The target is a cohesin domain-containing protein from the Bacteroidota/Chlorobiota group, possibly a single domain of it.

Target sequence: MSQRKTYRYKNLSVAVQDNEDVTFTVDFISDVNTSYTLVDIPGNNDPEIDDEGSALLGKGSDLRSEKTIVVCDVDNLADQEDRITINFLVNGEVIVPFDKPKSEEPRPIIVLKIKFPEP

Starting minibinder sequence: DFDEFDEIFDELISQVSSLDRNEAKIIRRIRALIAILEDDPDAKNEKKISQTIDAIEDIADAIPSFDGEIATYLREFLIDVLDD

Folding the sequences together gives this model.
Amino acid sequence: MSQRKTYRYKNLSVAVQDNEDVTFTVDFISDVNTSYTLVDIPGNNDPEIDDEGSALLGKGSDLRSEKTIVVCDVDNLADQEDRITINFLVNGEVIVPFDKPKSEEPRPIIVLKIKFPEP
Amino acid sequence: DFDEFDEIFDELISQVSSLDRNEAKIIRRIRALIAILEDDPDAKNEKKISQTIDAIEDIADAIPSFDGEIATYLREFLIDVLDD
Repeated sequence: MSQRKTYRYKNLSVAVQDNEDVTFTVDFISDVNTSYTLVDIPGNNDPEIDDEGSALLGKGSDLRSEKTIVVCDVDNLADQEDRITINFLVNGEVIVPFDKPKSEEPRPIIVLKIKFPEP
Repeated sequence: DFDEFDEIFDELISQVSSLDRNEAKIIRRIRALIAILEDDPDAKNEKKISQTIDAIEDIADAIPSFDGEIATYLREFLIDVLDD
């Protein structure tokens, strides 16, 4: 049985102000055909990103009560790619520069656990 | 044990001959929700479990050939996790 490899980044912290909008971005440097990102935030409205793009998570004060968990499912990378290179950003700053050989896992699952402390 | 859930869910999906884009997205959402539950050692995330149950109901409704008994087993698996 072949299981997809999960890459985990657990101790991510990004300081944000209480009234600061927090935007999460998935930026594929490698060409991707299909990926899906789900962001588990406090409340009932979990943002989704199809392939690449940005999602507003909320205000810093609203996100501080719990950790934010991001699951990025890279289901189909373009055939010509040798590496899976993705920048994950919060408010325009790269928090994880993911870069792994496709031969290690062609369909990775990437989990980020992010806290948003006060500055 | 969510490894067992993943195996049974993969078997259930393998029985479907084709998926449209919306159906495939719901399946990816279910997998993402399970990945969140696996990585949450507090295991009392009732909201995520309920969201997963609802998503399984959504995909079972969307695919008429979907095996209702396996879908029920998966929902009951999640309900049992809540009761622990």

Every structure and effect reported here comes from a computed prediction of the interface, and none was measured.

The first mutant combined Ala32→Leu and Lys48→Asp in the binder, and scored far below the starting design, which remained the template (the best design so far). Ala32, in helix 2, had rested against target Leu38 and Val71, while Lys48, in helix 3, had formed salt bridges with target Asp40 and Asp46. The mutant could not be placed reliably on the target. Crowding by leucine and repulsion between aspartates were both plausible causes.

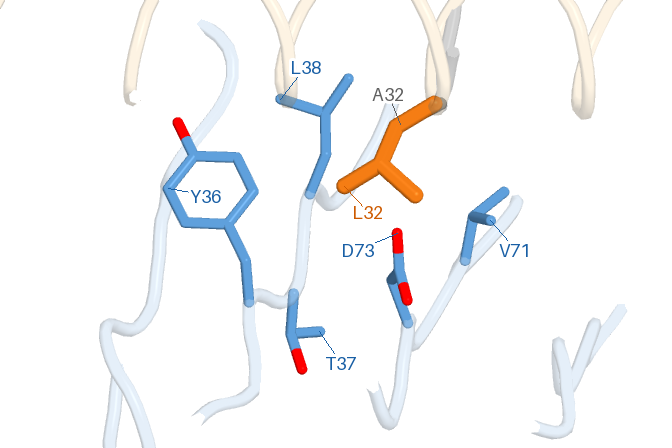
Ala32→Leu near target Leu38 and Val71, with the old side chain gray, the new one orange and target residues blue. In every panel, a dashed line is a polar contact in that particular model; only those that persist from model to model count as bonds in the text.

With Ala55→Lys in helix 3, predicted affinity fell. The alanine had made no lasting contact with the target, yet the lysine left the binding arrangement uncertain. The contacts did not explain why.

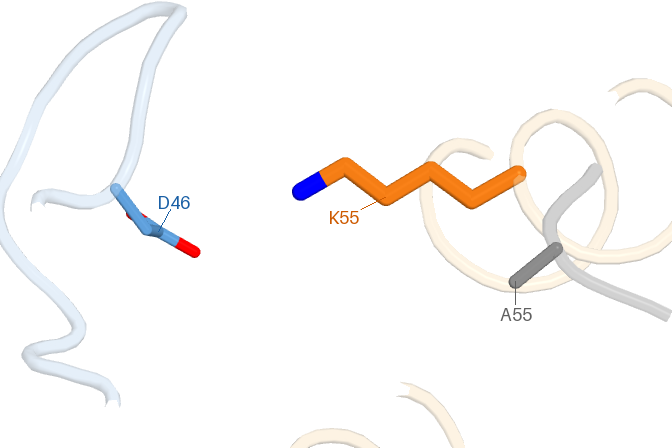
Ala55→Lys with target Asp46.

Glu69→Arg, in helix 4, left predicted affinity essentially unchanged and was not kept. Neither side chain engaged the target, which probably explained why even a charge reversal was tolerated.

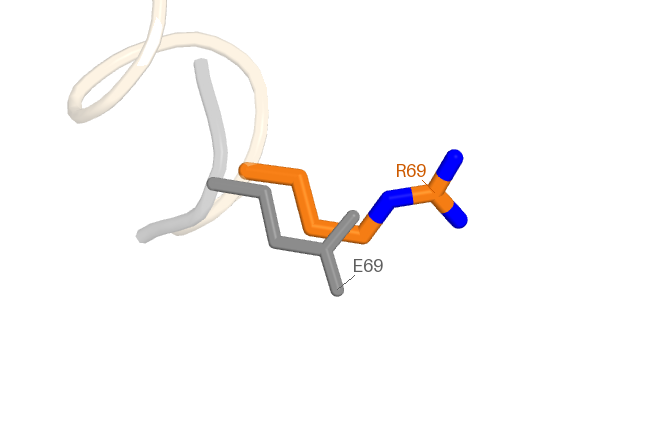
Glu69→Arg, with no target residue near enough to draw.

The predicted effect of Lys48→Tyr was negative. Tyrosine still lay against target Asp40 and hydrogen-bonded to it, but the salt bridges to Asp40 and Asp46 disappeared, and binder Ile36 lost touch with Asp40. A neutral hydroxyl seemed a poor substitute for a positive charge at this acidic patch.

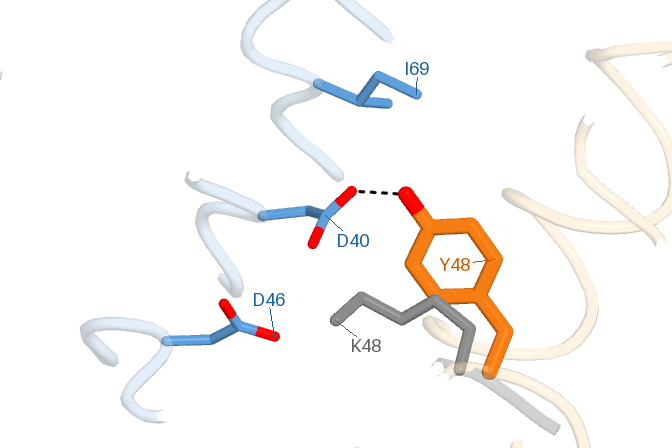
Lys48→Tyr with target Asp40, Asp46 and Ile69.

A mutant carrying Arg28→Tyr, Asp39→Trp and Pro41→Trp scored far below the template. In helix 2, Arg28 had paired with target Asp75 and leaned on Tyr36, while Asp39 had paired with target Arg8 and made a backbone hydrogen bond with Lys113. Pro41, in a loop, had no regular partner. No dependable complex emerged, perhaps because aromatic rings could not replace the charge pairs, though no single replacement could be blamed.

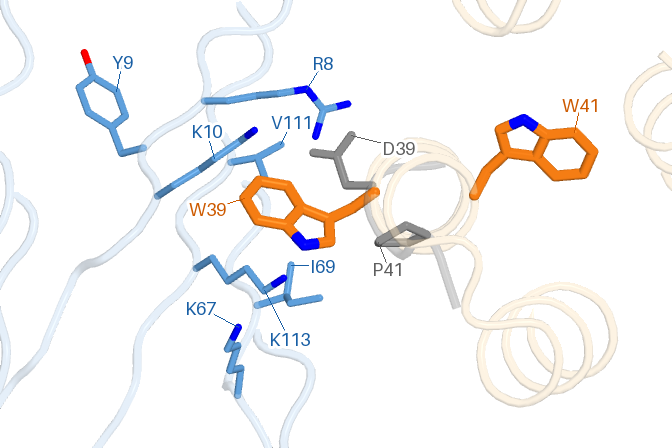
Asp39→Trp and Pro41→Trp near target Arg8, Lys10 and Lys113.

Glu7→Asp made no appreciable difference to predicted affinity, so the template stayed. This helix 1 replacement shortened a side chain that had no steady target contact and preserved its charge. The aspartate merely grazed target Gln3.

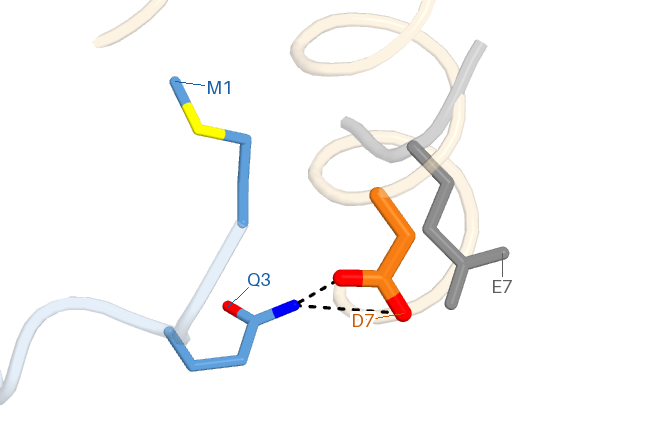
Glu7→Asp with target Met1 and Gln3.

Ile49→Phe scored about level with the template and was set aside. Although it sat next to Lys48 in helix 3, neither side chain held a contact with the target, so the ring apparently had nothing to add.

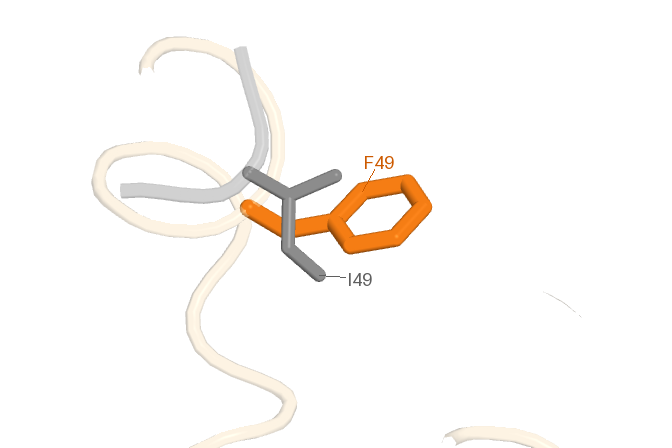
Ile49→Phe, with no target residue within drawing range.

Predicted affinity rose with Asp6→Met, Leu33→Tyr and Asn45→Ser, and this mutant became the template. Tyr33, in helix 2, lay against target Leu38 as the leucine had. Position 6 in helix 1 stayed out of contact, and loop position 45 gave up a faint touch on target Asp40. Binder Lys25 lost its salt bridge to target Glu48, and binder Ala32 its contact with Leu38. These contacts did not account for the gain, which could be credited only to the set.

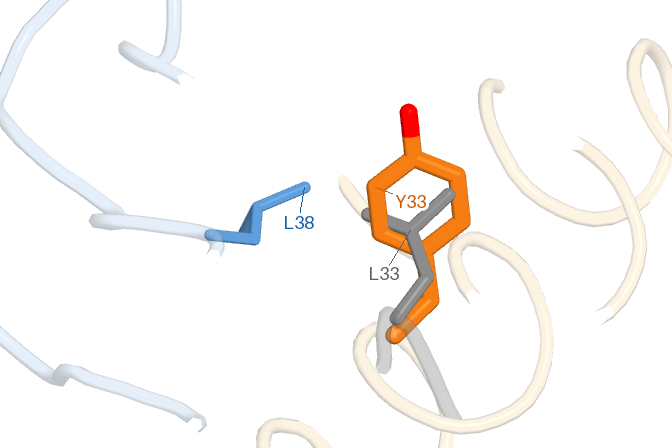
Leu33→Tyr with target Leu38.

Together, Ala35→Ser, Ile36→His and Lys48→Leu had a strongly negative predicted effect. Ala35 and Ile36, in helix 2, had covered target Val71, with Ile36 also reaching Ile69 and Asp40. The binder now sat differently: Ser35 only brushed the surface, His36 retained just Ile69, and Leu48 had none of the lysine's salt bridges. Making a hydrophobic contact polar and removing a charge anchor could each have contributed.

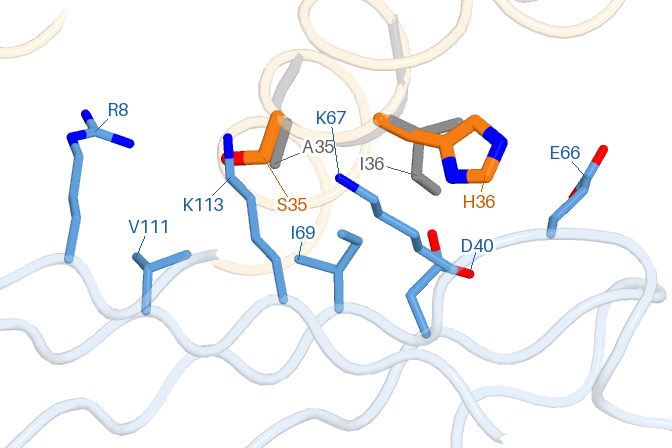
Ile36→His and Ala35→Ser near target Arg8, Asp40 and Ile69, with the old binder laid onto the new pose.

Asp39→Asn scored below the template. The amide hydrogen-bonded to target Arg8 and touched Val111, the residue made a backbone hydrogen bond with target Lys113, and binder Ala32 regained target Leu38. The salt bridge to Arg8 was gone, however. Since the two side chains were so alike in size, the missing negative charge was the likely cause.

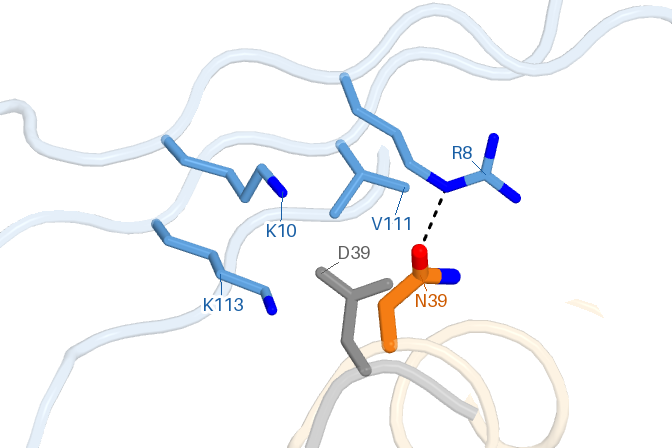
Asp39→Asn with target Arg8, Val111 and Lys113.

The combination of Lys25→Arg, Pro41→Asp and Gln51→Lys was neutral for predicted affinity and was not adopted. Arg25, in helix 2, kept the lysine's contacts with target Tyr36 and Asp50 and added a salt bridge to Glu48. Asp41 skimmed target Lys113, and Lys51, in helix 3, hydrogen-bonded to the backbone of target Asn44. Binder Lys48, meanwhile, lost its bridge to target Asp46, so gains and losses may have cancelled.

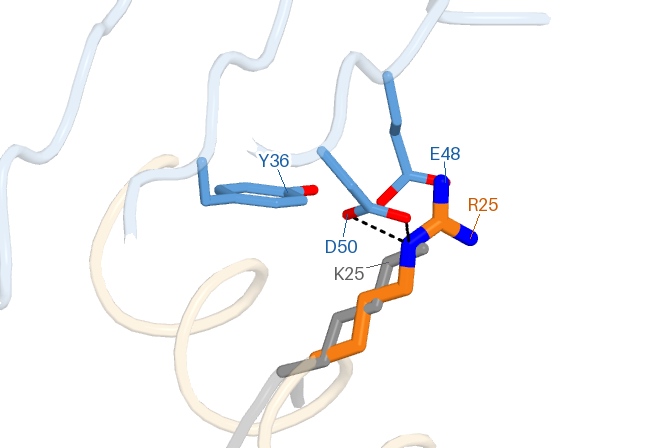
Lys25→Arg with target Tyr36, Glu48 and Asp50.

Arg29→Met, in helix 2, lowered predicted affinity. Methionine preserved the packing against target Tyr36 but could not form arginine's salt bridge with target Glu48. Binder Lys25 picked up Glu48 instead, evidently without making up the loss, which suggested that position 29 needed its own charge.

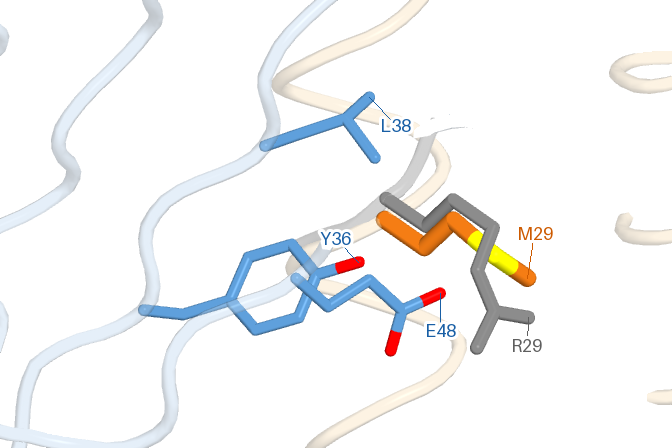
Arg29→Met with target Tyr36, Leu38 and Glu48.

For Arg29→Pro, the fall in predicted affinity was large. Proline also touched target Tyr36 and gave up the Glu48 bridge, but the losses spread further: binder Lys25 left target Tyr36, and binder Arg28 and Lys47 lost salt bridges to target Asp75 and Asp40, respectively. Proline lacks the backbone NH used in helical hydrogen bonding, so it may have disturbed helix 2 as well as removing a charge.

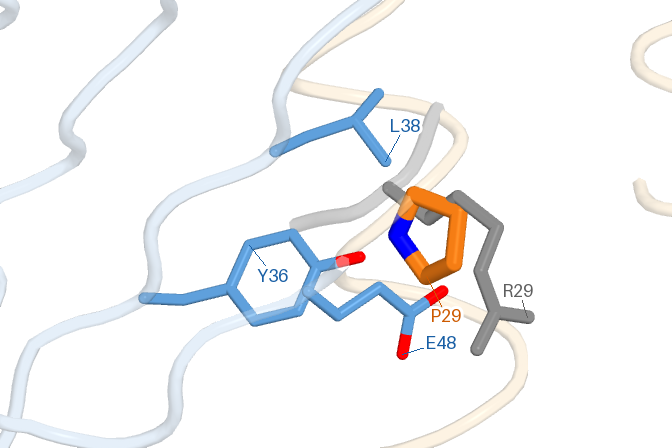
Arg29→Pro with target Tyr36, Leu38 and Glu48.

Pairing Asp39→Asn with Lys44→Met gave a negative predicted effect. Position 39 again traded its salt bridge with target Arg8 for a hydrogen bond. Loop residue Lys44 had rested on target Glu66, whereas methionine found no stable partner, and binder Lys47 lost its links to target Asp40, Ile41 and Gly43. The result resembled that of Asp39→Asn alone, so Met44 was not necessarily harmful.

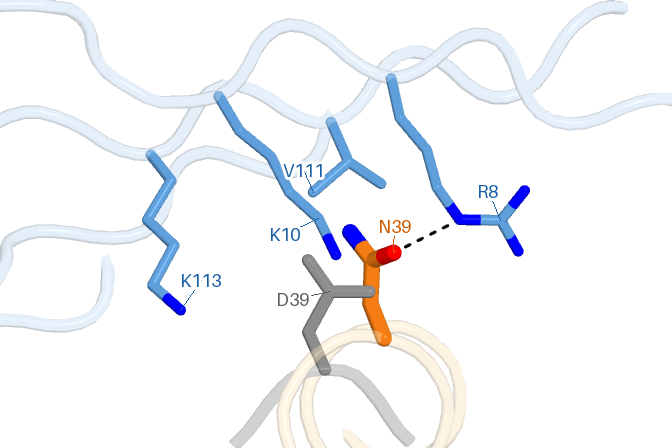
Asp39→Asn beside target Arg8, Lys10 and Lys113.

Lys25→Arg with Lys44→Met scored above the template and replaced it. Arg25 gave up packing on target Tyr36 but bridged both Glu48 and Asp50, a role suited to its broad guanidinium group. Met44 only glanced off target Asp40, and binder Lys47 shed the same links as before. In helix 1, Asp3 now touched target Gln3, and Asp10 formed a salt bridge with target Arg4. Neither replacement was tested alone, so the gain belonged to the pair.

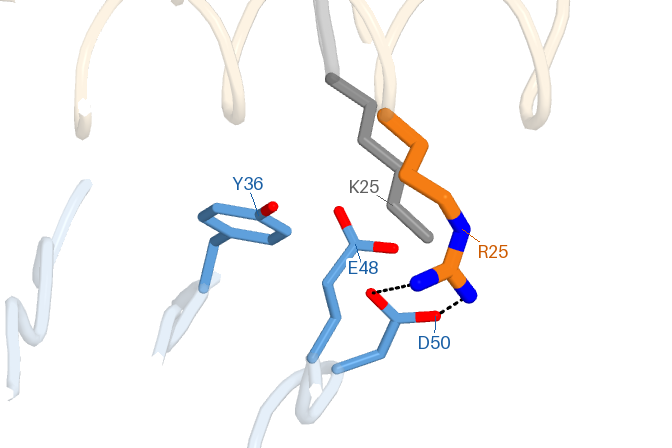
Lys25→Arg beside target Tyr36, Glu48 and Asp50.

The predicted effect of Val16→Ala, in helix 1, was positive, and the mutant became the template. Neither residue was in sustained contact with the target. Alanine favors helices more than valine does, so the benefit may have arisen within the binder's own fold.

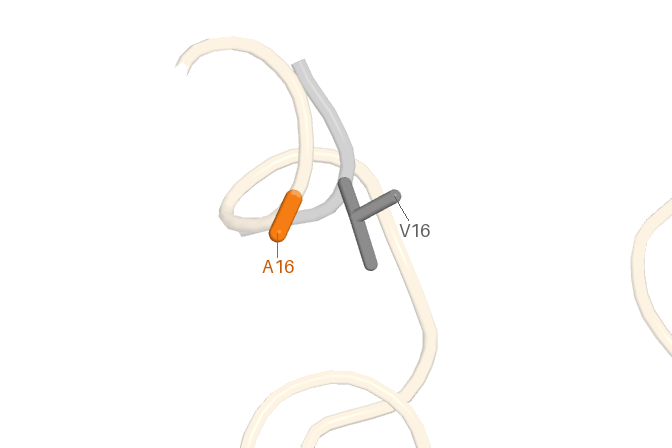
Val16→Ala, with no target residue close enough to show.

Predicted affinity dropped sharply with Arg31→Gln and Asp39→Asn. Arg31, in helix 2, had sat near the like-charged target Arg4, and the glutamine made only a fleeting contact with target Asp73. Asn39 lay against target Val111 without the aspartate's salt bridges to Arg8 and Lys113, although binder Asp40 took up Lys113. Binder Asp10 also lost contacts with target Arg4 and Arg107. The charge lost at position 39 may have been only part of the cause.

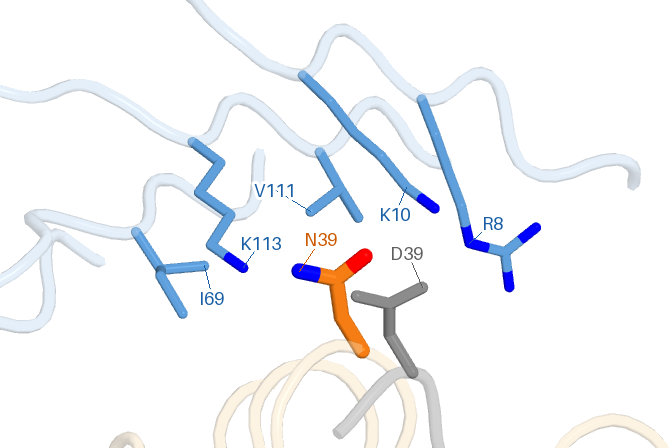
Asp39→Asn with target Arg8, Ile69, Val111 and Lys113.

Arg31→Gln alone also scored far below the template. Removing a positive charge near target Arg4 might have been expected to help, but glutamine made only marginal contact with Arg4 and target Asp73. Binder Arg28 gained a bridge to Asp73, while binder Asp3 and Asp10 lost hydrogen bonds with target Gln3 and Arg107, respectively. Arg31 may have helped position helix 1, though its own contacts did not explain so large an effect.

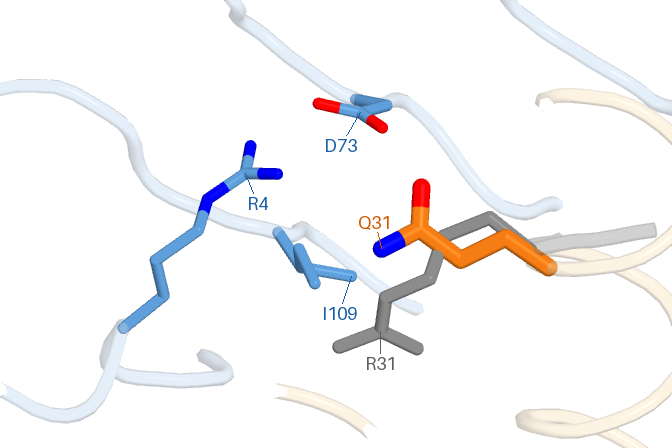
Arg31→Gln with target Arg4, Asp73 and Ile109.

Arg29→Lys left predicted affinity about where it was and was not retained. Lysine maintained the salt bridge to target Glu48 and lay against Leu38, while binder Arg21 gained a bridge to target Asp50. Set beside the methionine and proline mutants, this suggested that positive charge mattered more here than arginine's particular shape.

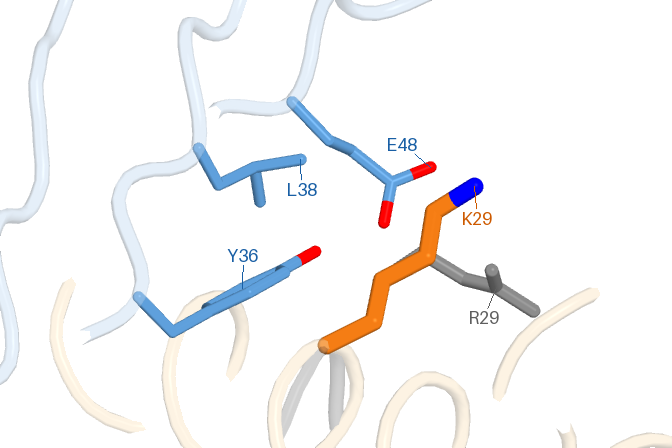
Arg29→Lys with target Tyr36, Leu38 and Glu48.

The best design carried Asp6→Met, Val16→Ala, Lys25→Arg, Leu33→Tyr, Lys44→Met and Asn45→Ser. It scored far above the starting design, and its interface was predicted with confidence.

Final sequence: DFDEFMEIFDELISQASSLDRNEARIIRRIRAYIAILEDDPDAMSEKKISQTIDAIEDIADAIPSFDGEIATYLREFLIDVLDD

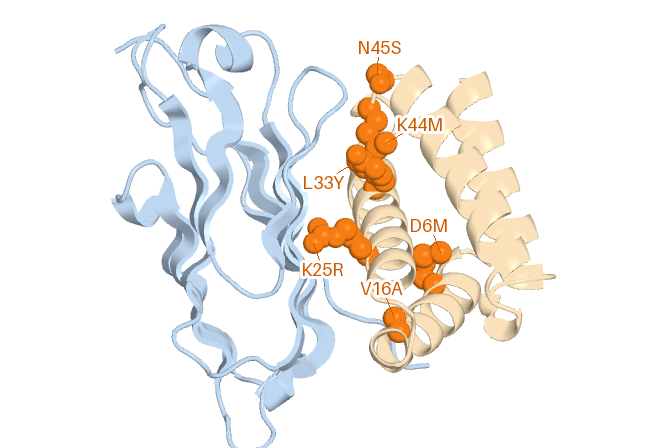
The final complex, with the target pale blue, the binder pale orange and side chains that differ from the start as orange spheres.

Overall, the predictions favored a hydrophobic center ringed by complementary charges. Binder Ala32, Tyr33 and Ile36 covered target Leu38, Ile69 and Val71, with Tyr33 also hydrogen-bonding to Asp46. The target's acidic residues called for positive side chains on the binder: Arg25 for Glu48 and Asp50, Arg28 for Asp75, arginine or lysine at 29 for Glu48, and Lys48 for Asp40 and Asp46. Its basic residues suited binder aspartates, with Asp39 facing Arg8 and Lys113, and Asp10 facing Arg4. Binder Arg31 was worth keeping despite its like-charged neighbor, and alanine was preferred to valine at 16.

The replacements to avoid, by these predictions, were those that removed the binder's charge at 29, 31, 39 or 48, put proline into helix 2, or placed lysine at 55. Extra bulk at 32 and polar side chains at 35 and 36 were also suspect, although they were tested only alongside the loss of Lys48.